A lone tyrosine stands among the aliphatic and charged side chains of a mostly helical site on the target, a DUF3791 domain-containing protein from Bacteroidota. A 64-residue minibinder lays two helices against this site.

The target sequence is: MMEQDTPIEHVVEYLVACIAMLAEGFGISMRSAYEYLDQFGGLAYLRDGYAVEHLFSLEDAVDHALEVCARNGGPEHEALPRIYAED

The starting binder is: SKKEQYQEAFATVYDILAKLFKILGGDDPKYDVDSPEFQKKLTERAKRLMKKLSEMFGDRYKEN

Predicted complex (target, then binder):
Amino acid sequence: MMEQDTPIEHVVEYLVACIAMLAEGFGISMRSAYEYLDQFGGLAYLRDGYAVEHLFSLEDAVDHALEVCARNGGPEHEALPRIYAED
Amino acid sequence: SKKEQYQEAFATVYDILAKLFKILGGDDPKYDVDSPEFQKKLTERAKRLMKKLSEMFGDRYKEN
């Protein structure tokens, strides 16, 4: 029995919640949050680490993903992104 | 308007869900983001998720 605990649907919904948490914390759009996490490796980190990361609060999981993004060159920052400057 | 705000947030959540299911579902026909059957399920998931997000983060996800 393989997927009863971590079906793709649960991982996808979890990732959206993390994206929304980042967007809320920095006052940016969910699209900008998605693109930042995707570009700097935070989204892949949360996806690949779902089994462990979903046991933390959303705040803590997002903080872990932000540490990954910073190591990959992401701004740490003031409204984050140099990925899409505005909209 | 609050209706336009919700619809924009919903469209964004829907689009991100579709992208993520395409990435994680790969070639599995259960997750074919282009099929009408999956799109109906995706709409239902997006509505449910908007409700959860409104409970966590408030008004920009709230249906009015």
């Amino acid at each position: 029995m393989m997927e009863q605990d971590t079906p793709i649907e649960h991982v996808v919904e979890y990732l959206v919640a993390c994206i929304a948490m980042l967007a809320e914390g920095f006052g940016i759009s969910m699209r900008s949050a998605y693109e930042y996490l995707d570009q700097f490796g935070g989204l892949a980190y949360l996806r690949d680490g779902y089994a462990v990361e979903h046991l933390f609060s959303l705040e803590d999981a997002v903080d872990h993903a932000l540490e990954v993004c910073a190591r990959n060159g992401g701004p740490e920052h003031e409204a984050l992104p140099r990925i899409y400057a505005e909209d | 308007s609050k209706k336009e705000q919700y619809q924009e947030a919903f469209a964004t959540v829907y689009d991100i869900l579709a992208k993520l299911f395409k990435i994680l579902g790969g070639d599995d026909p259960k997750y074919d983001v282009d099929s009408p059957e999956f799109q109906k399920k995706l709409t239902e998931r997006a509505k449910r998720l908007m409700k959860k997000l409104s409970e966590m983060f408030g008004d920009r996800y709230k249906e009015n």

All structures and effects here are computed, by comparing modelled interfaces, and none is measured. Each variant is made from the baseline, the best design so far, and judged against it. Changed residues always belong to the binder, and the partners they touch to the target.

The first variant has tyrosine in place of Lys19, which rests on target Tyr34, and arginine in place of Phe21, which covers Ile8, Glu9 and Val12. It is predicted to bind less avidly than the baseline. Tyr19 keeps its partner, but Arg21 retains only Val12, suggesting that a charged group substitutes poorly for a ring on this largely nonpolar patch.

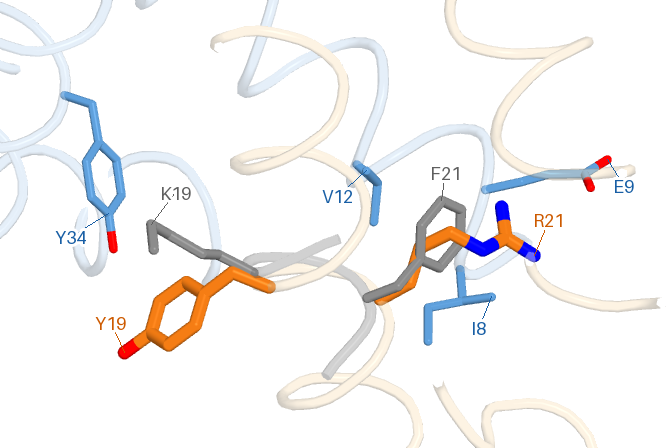
Arginine at 21 and tyrosine at 19 near target Ile8, Glu9, Val12 and Tyr34, with old side chains gray, new ones orange and target residues blue. Here and below, any dashes link polar atoms that lie close in one sampled model; the discussion ignores those that don't recur across predictions.

The binder next takes valine in place of Asp15, which pairs with Arg31, and proline in place of Leu17, which touches target Val16. Modelled binding is impaired. The salt bridge disappears, and proline, though still in contact, probably strains the first helix.

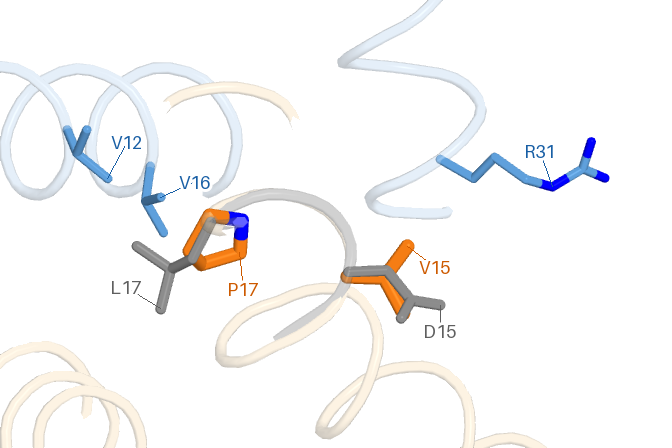
Proline at 17 and valine at 15, with target Val12, Val16 and Arg31.

In the second helix, valine in place of Lys41, which has no steady partner, accompanies methionine in place of Arg45, which lies against Glu9 and pairs with Glu13. This variant is expected to bind more tightly and becomes the baseline. Met45 lies along both glutamates, while Val41 stays out of contact. Packing on the glutamate stems may outweigh an ion pair, although neither change is tested alone.

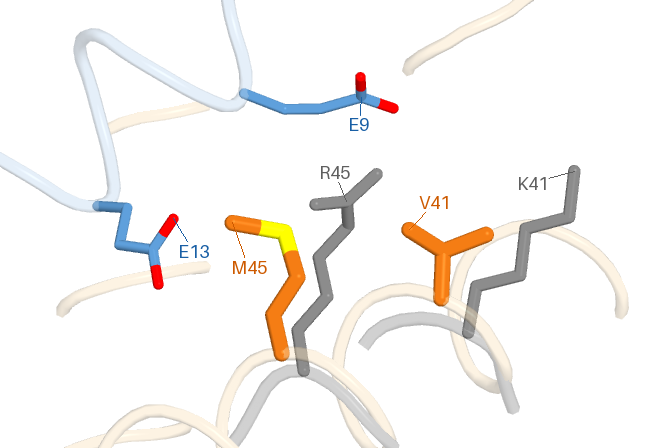
Methionine at 45 and valine at 41, with target Glu9 and Glu13.

Asparagine in place of Val13, which touches Met30, comes with valine in place of Leu24, which meets Ile8, Val11 and Arg47. The pair seems to diminish computed affinity. Val24 keeps those partners and adds Val12, whereas Asn13 only grazes Met30, perhaps because a polar amide suits methionine poorly.

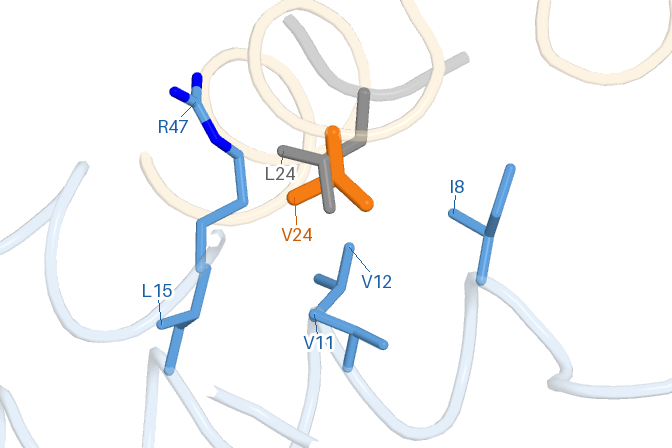
Valine at 24, with target Ile8, Val11, Val12 and Arg47.

Another variant has serine in place of Thr12, which rests on Arg31, and asparagine in place of Arg60, which bonds to Glu24 and the Ile28 backbone. It is predicted to bind about as well as the baseline. Ser12 adds a hydrogen bond to Arg31, while Asn60 lets go. Perhaps the effects cancel, or the binder's arginine contributes little.

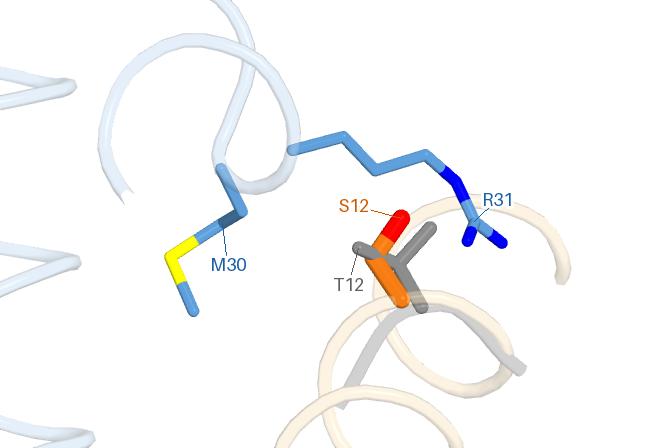
Serine at 12, with target Met30 and Arg31.

The binder receives glutamate in place of Met45, which spans Glu9 and Glu13, and proline in place of Leu49, which meets target Glu13 and Val16. Severe impairment of binding is predicted. Glu45 brings its negative charge close to Glu9, and Pro49 loses Val16. Repulsion and helix distortion are both plausible causes.

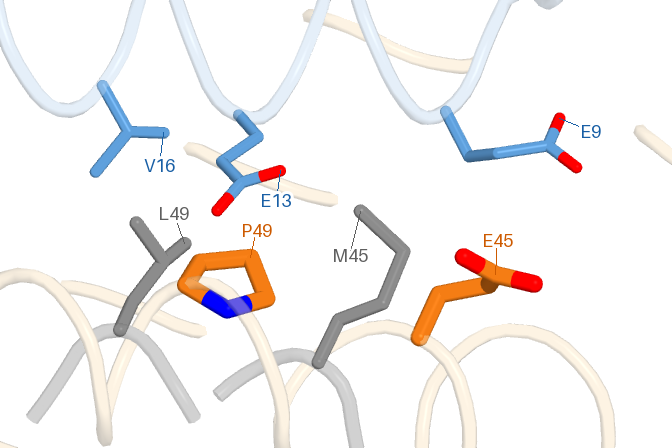
Glutamate at 45 and proline at 49, with target Glu9, Glu13 and Val16.

Glutamine in place of Asp15 and tyrosine in place of Lys52 alter residues that form salt bridges with Arg31 and Glu13, respectively. In the model, this variant should bind about as well as the baseline. Gln15 hydrogen-bonds to Arg31 and Tyr52 finds Leu58, so neutral contacts apparently can stand in for these ion pairs.

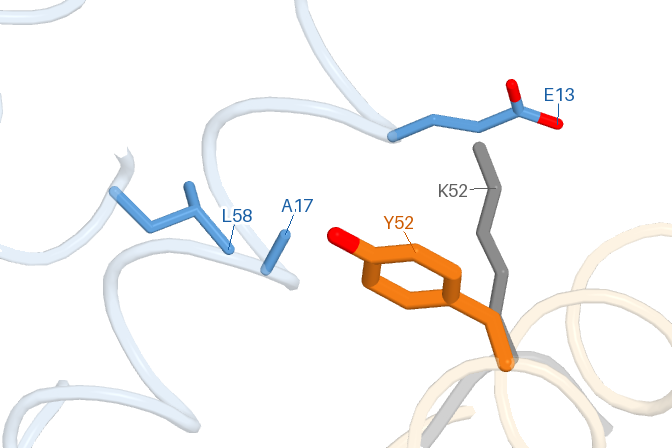
Tyrosine at 52, with target Glu13, Ala17 and Leu58.

Glutamate in place of Ala11, which grazes Arg31, is combined with methionine in place of Leu20, which sits among Val12, Leu15, Tyr34 and Leu43. Computed affinity falls. Glu11 finds no steady partner, and Met20 keeps only Val12 and Leu15, suggesting that it gives up packing with nothing in return.

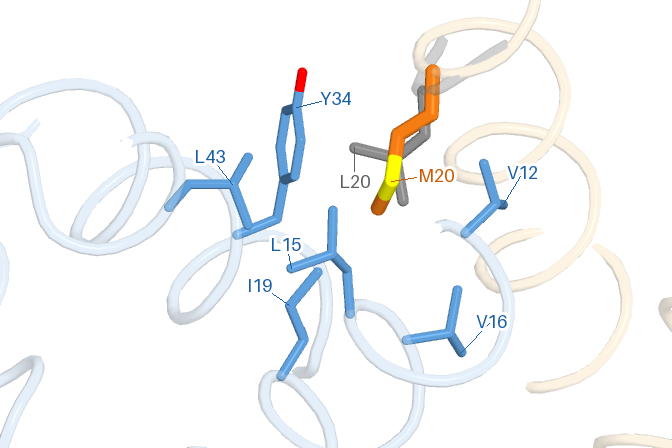
Methionine at 20, with target Val12, Leu15, Tyr34 and Leu43.

Near the binder's C terminus, arginine stands in place of Phe57, which covers Ala20, Met21 and Glu24, and phenylalanine in place of Tyr61, which touches Met30. The variant is expected to bind less avidly. Arg57 pairs with Glu24 but abandons Ala20 and Met21, binder Arg60 loses its own bridge, and Phe61 leaves Met30. The new ion pair apparently cannot repay the lost packing.

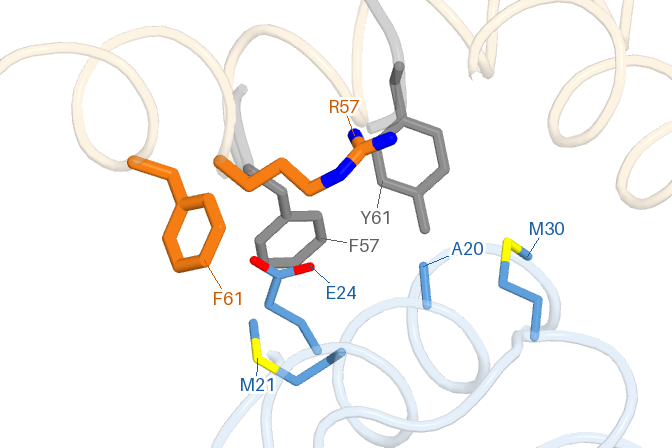
Arginine at 57 and phenylalanine at 61, with target Ala20, Met21, Glu24 and Met30.

The binder takes asparagine in place of Met45, which lies along Glu9 and Glu13, and methionine in place of Arg60, which holds Glu24 and Ile28. Predicted binding suffers. Both new residues merely brush the target. Since an earlier variant tolerates losing Arg60, the short, polar Asn45 is the likelier cause.

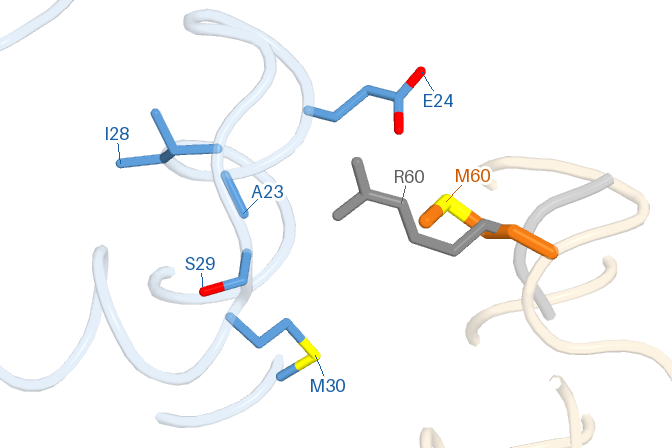
Methionine at 60, with target Glu24 and Ile28.

Tryptophan in place of Leu17, beside target Val16, comes with leucine in place of Tyr61, beside Met30. This variant is expected to bind far less tightly. Trp17 reaches Val12, Glu13 and Val16, but Leu61 disengages and the second helix loses contacts with target Glu13 and Leu58. Crowding by the indole, loss of the loop's ring, or both may be responsible.

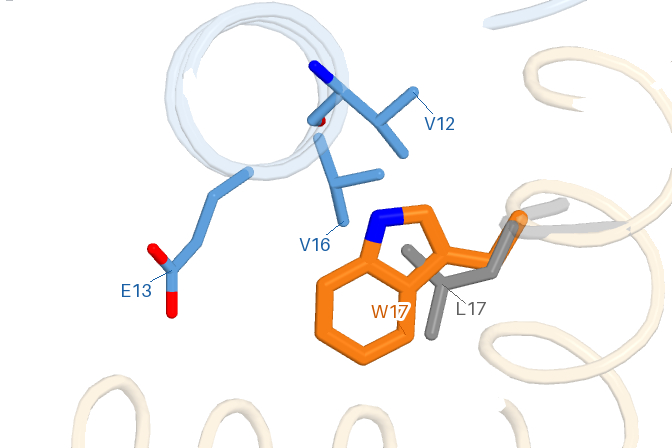
Tryptophan at 17, with target Val12, Glu13 and Val16.

Valine in place of Ile16, which touches Ile19, Met30 and Tyr34, joins glutamate in place of Leu20, which contacts Val12, Leu15, Tyr34 and Leu43. The pair seems to enhance computed affinity, and both changes enter the baseline. Binder Val16 meets target Val16, Ile19 and Tyr34. Glu20 keeps Val12 and Leu15 and forms a salt bridge with Arg47, so its nonpolar stem and charged tip both appear well matched.

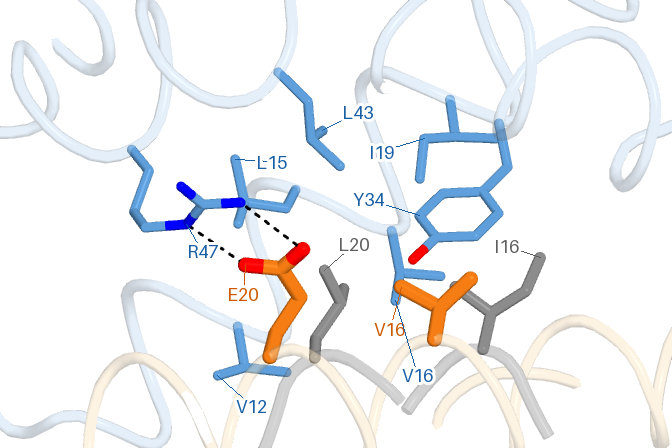
Glutamate at 20 and valine at 16, with target Val12, Leu15, Ile19, Tyr34 and Arg47.

Valine in place of Leu24, which meets Ile8, Val11 and Arg47, now accompanies histidine in place of Arg60, the partner of Glu24 and Ile28. The variant is predicted to bind less avidly. Val24 loses Val11, and His60 keeps only a hydrogen bond to Glu24. Both variants with Val24 fall behind, hinting that leucine's reach matters.

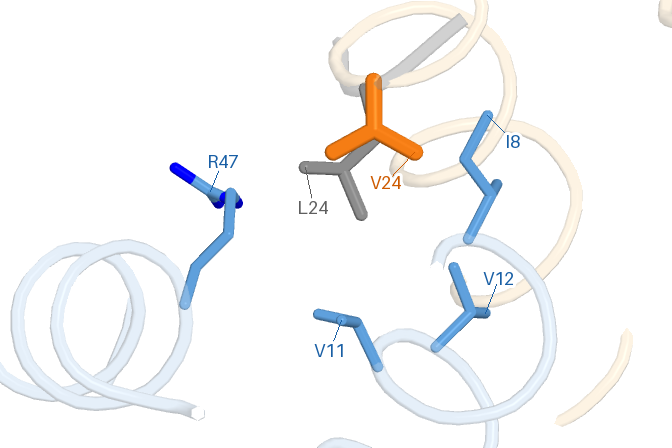
Valine at 24, with target Ile8, Val11, Val12 and Arg47.

The binder receives methionine in place of Gln5, which lacks a steady partner, and leucine in place of Glu20, which pairs with Arg47. Modelled binding is impaired. Leu20 regains Tyr34 and Leu43 but forfeits the bridge. Because Met5 stays out of contact, the result points to the value of the glutamate.

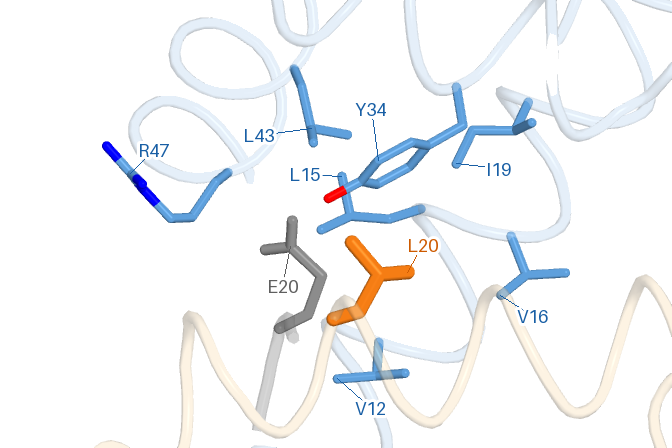
Leucine at 20, with target Val12, Leu15, Tyr34, Leu43 and Arg47.

Isoleucine in place of Lys19, which rests on Tyr34, comes with alanine in place of Glu20, which engages Val12, Leu15 and Arg47. This variant is expected to bind far less tightly. Binder Ile19 keeps Tyr34, but binder Ala20 reaches only Val12, so losing both packing and charge is the probable cause.

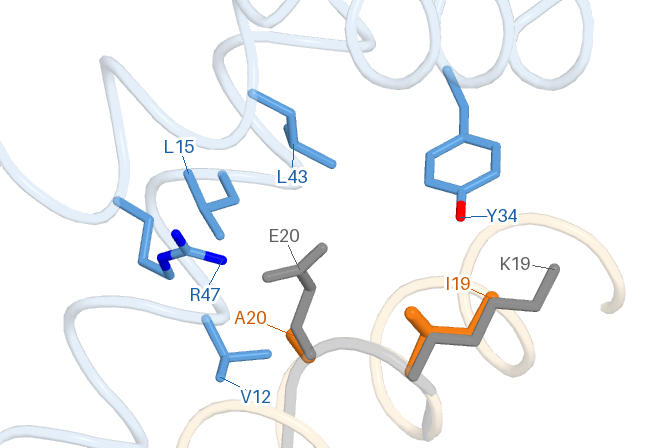
Alanine at 20 and isoleucine at 19, with target Val12, Leu15, Tyr34 and Arg47.

Serine in place of Asp15, the partner of Arg31, joins phenylalanine in place of Leu53, which touches target Ala20. The pair seems to leave computed affinity intact. Ser15 releases Arg31, while Phe53 spreads over target Val16, Ala17 and Ala20. The added packing may offset the lost bridge, or neither may matter much.

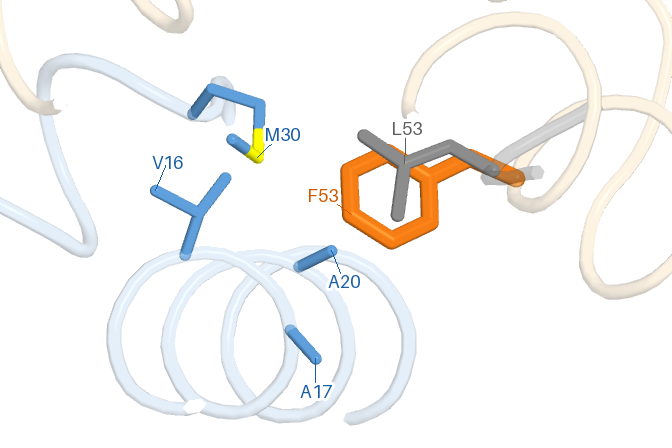
Phenylalanine at 53, with target Val16, Ala17 and Ala20.

Threonine stands in place of binder Val16, which meets target Val16, Ile19 and Tyr34, and phenylalanine in place of Tyr61, which hydrogen-bonds to Glu24 and touches Met30. The variant is predicted to bind about as well as the baseline. Thr16 loses only Ile19, and Phe61 lies against Ala20, Glu24 and Met30. Preserving shape appears sufficient here.

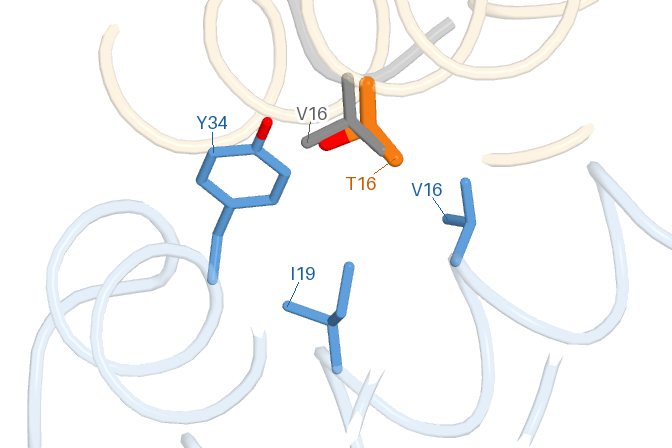
Threonine at 16, with target Val16, Ile19 and Tyr34.

The binder takes leucine in place of Ala11 and tyrosine in place of Arg48, which graze Arg31 and Glu13, respectively. No net effect on binding is predicted. Both contacts remain marginal, as befits the rim of an interface.

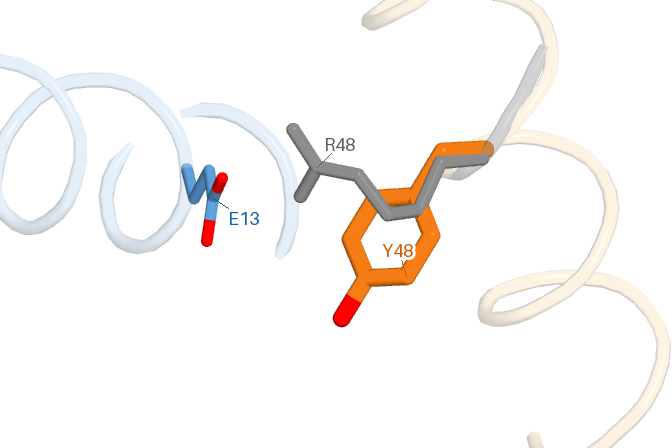
Tyrosine at 48, with target Glu13.

The best design overall carries Val16, Glu20, Val41 and Met45, and its confidently modelled interface improves on the start. Its sequence is: SKKEQYQEAFATVYDVLAKEFKILGGDDPKYDVDSPEFQKVLTEMAKRLMKKLSEMFGDRYKEN

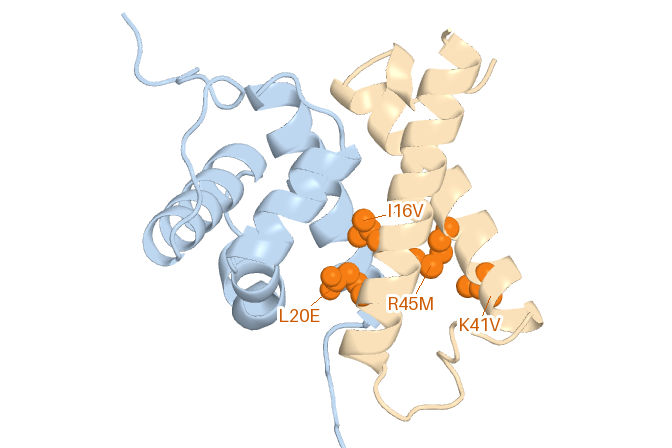
The whole final complex, target pale blue and binder pale orange, with side chains that differ from the start as orange spheres.

The predictions favor a nonpolar face on the binder's first helix, with compact side chains at 13 and 16, leucine at 17 and 24, and phenylalanine at 21. Within that face they prefer glutamate at 20, which lies on target Val12 and Leu15 while reaching Arg47. Farther along the binder, they favor methionine at 45 beside the target's glutamates, leucine at 49, and aromatic rings at 57 and 61. The salt bridges from binder positions 15, 52 and 60 appear replaceable. Because changes come in pairs, individual blame remains an inference, but the predictions argue against proline in either helix, arginine at 21 or 57, tryptophan at 17, alanine at 20, and an acidic or short polar side chain at 45.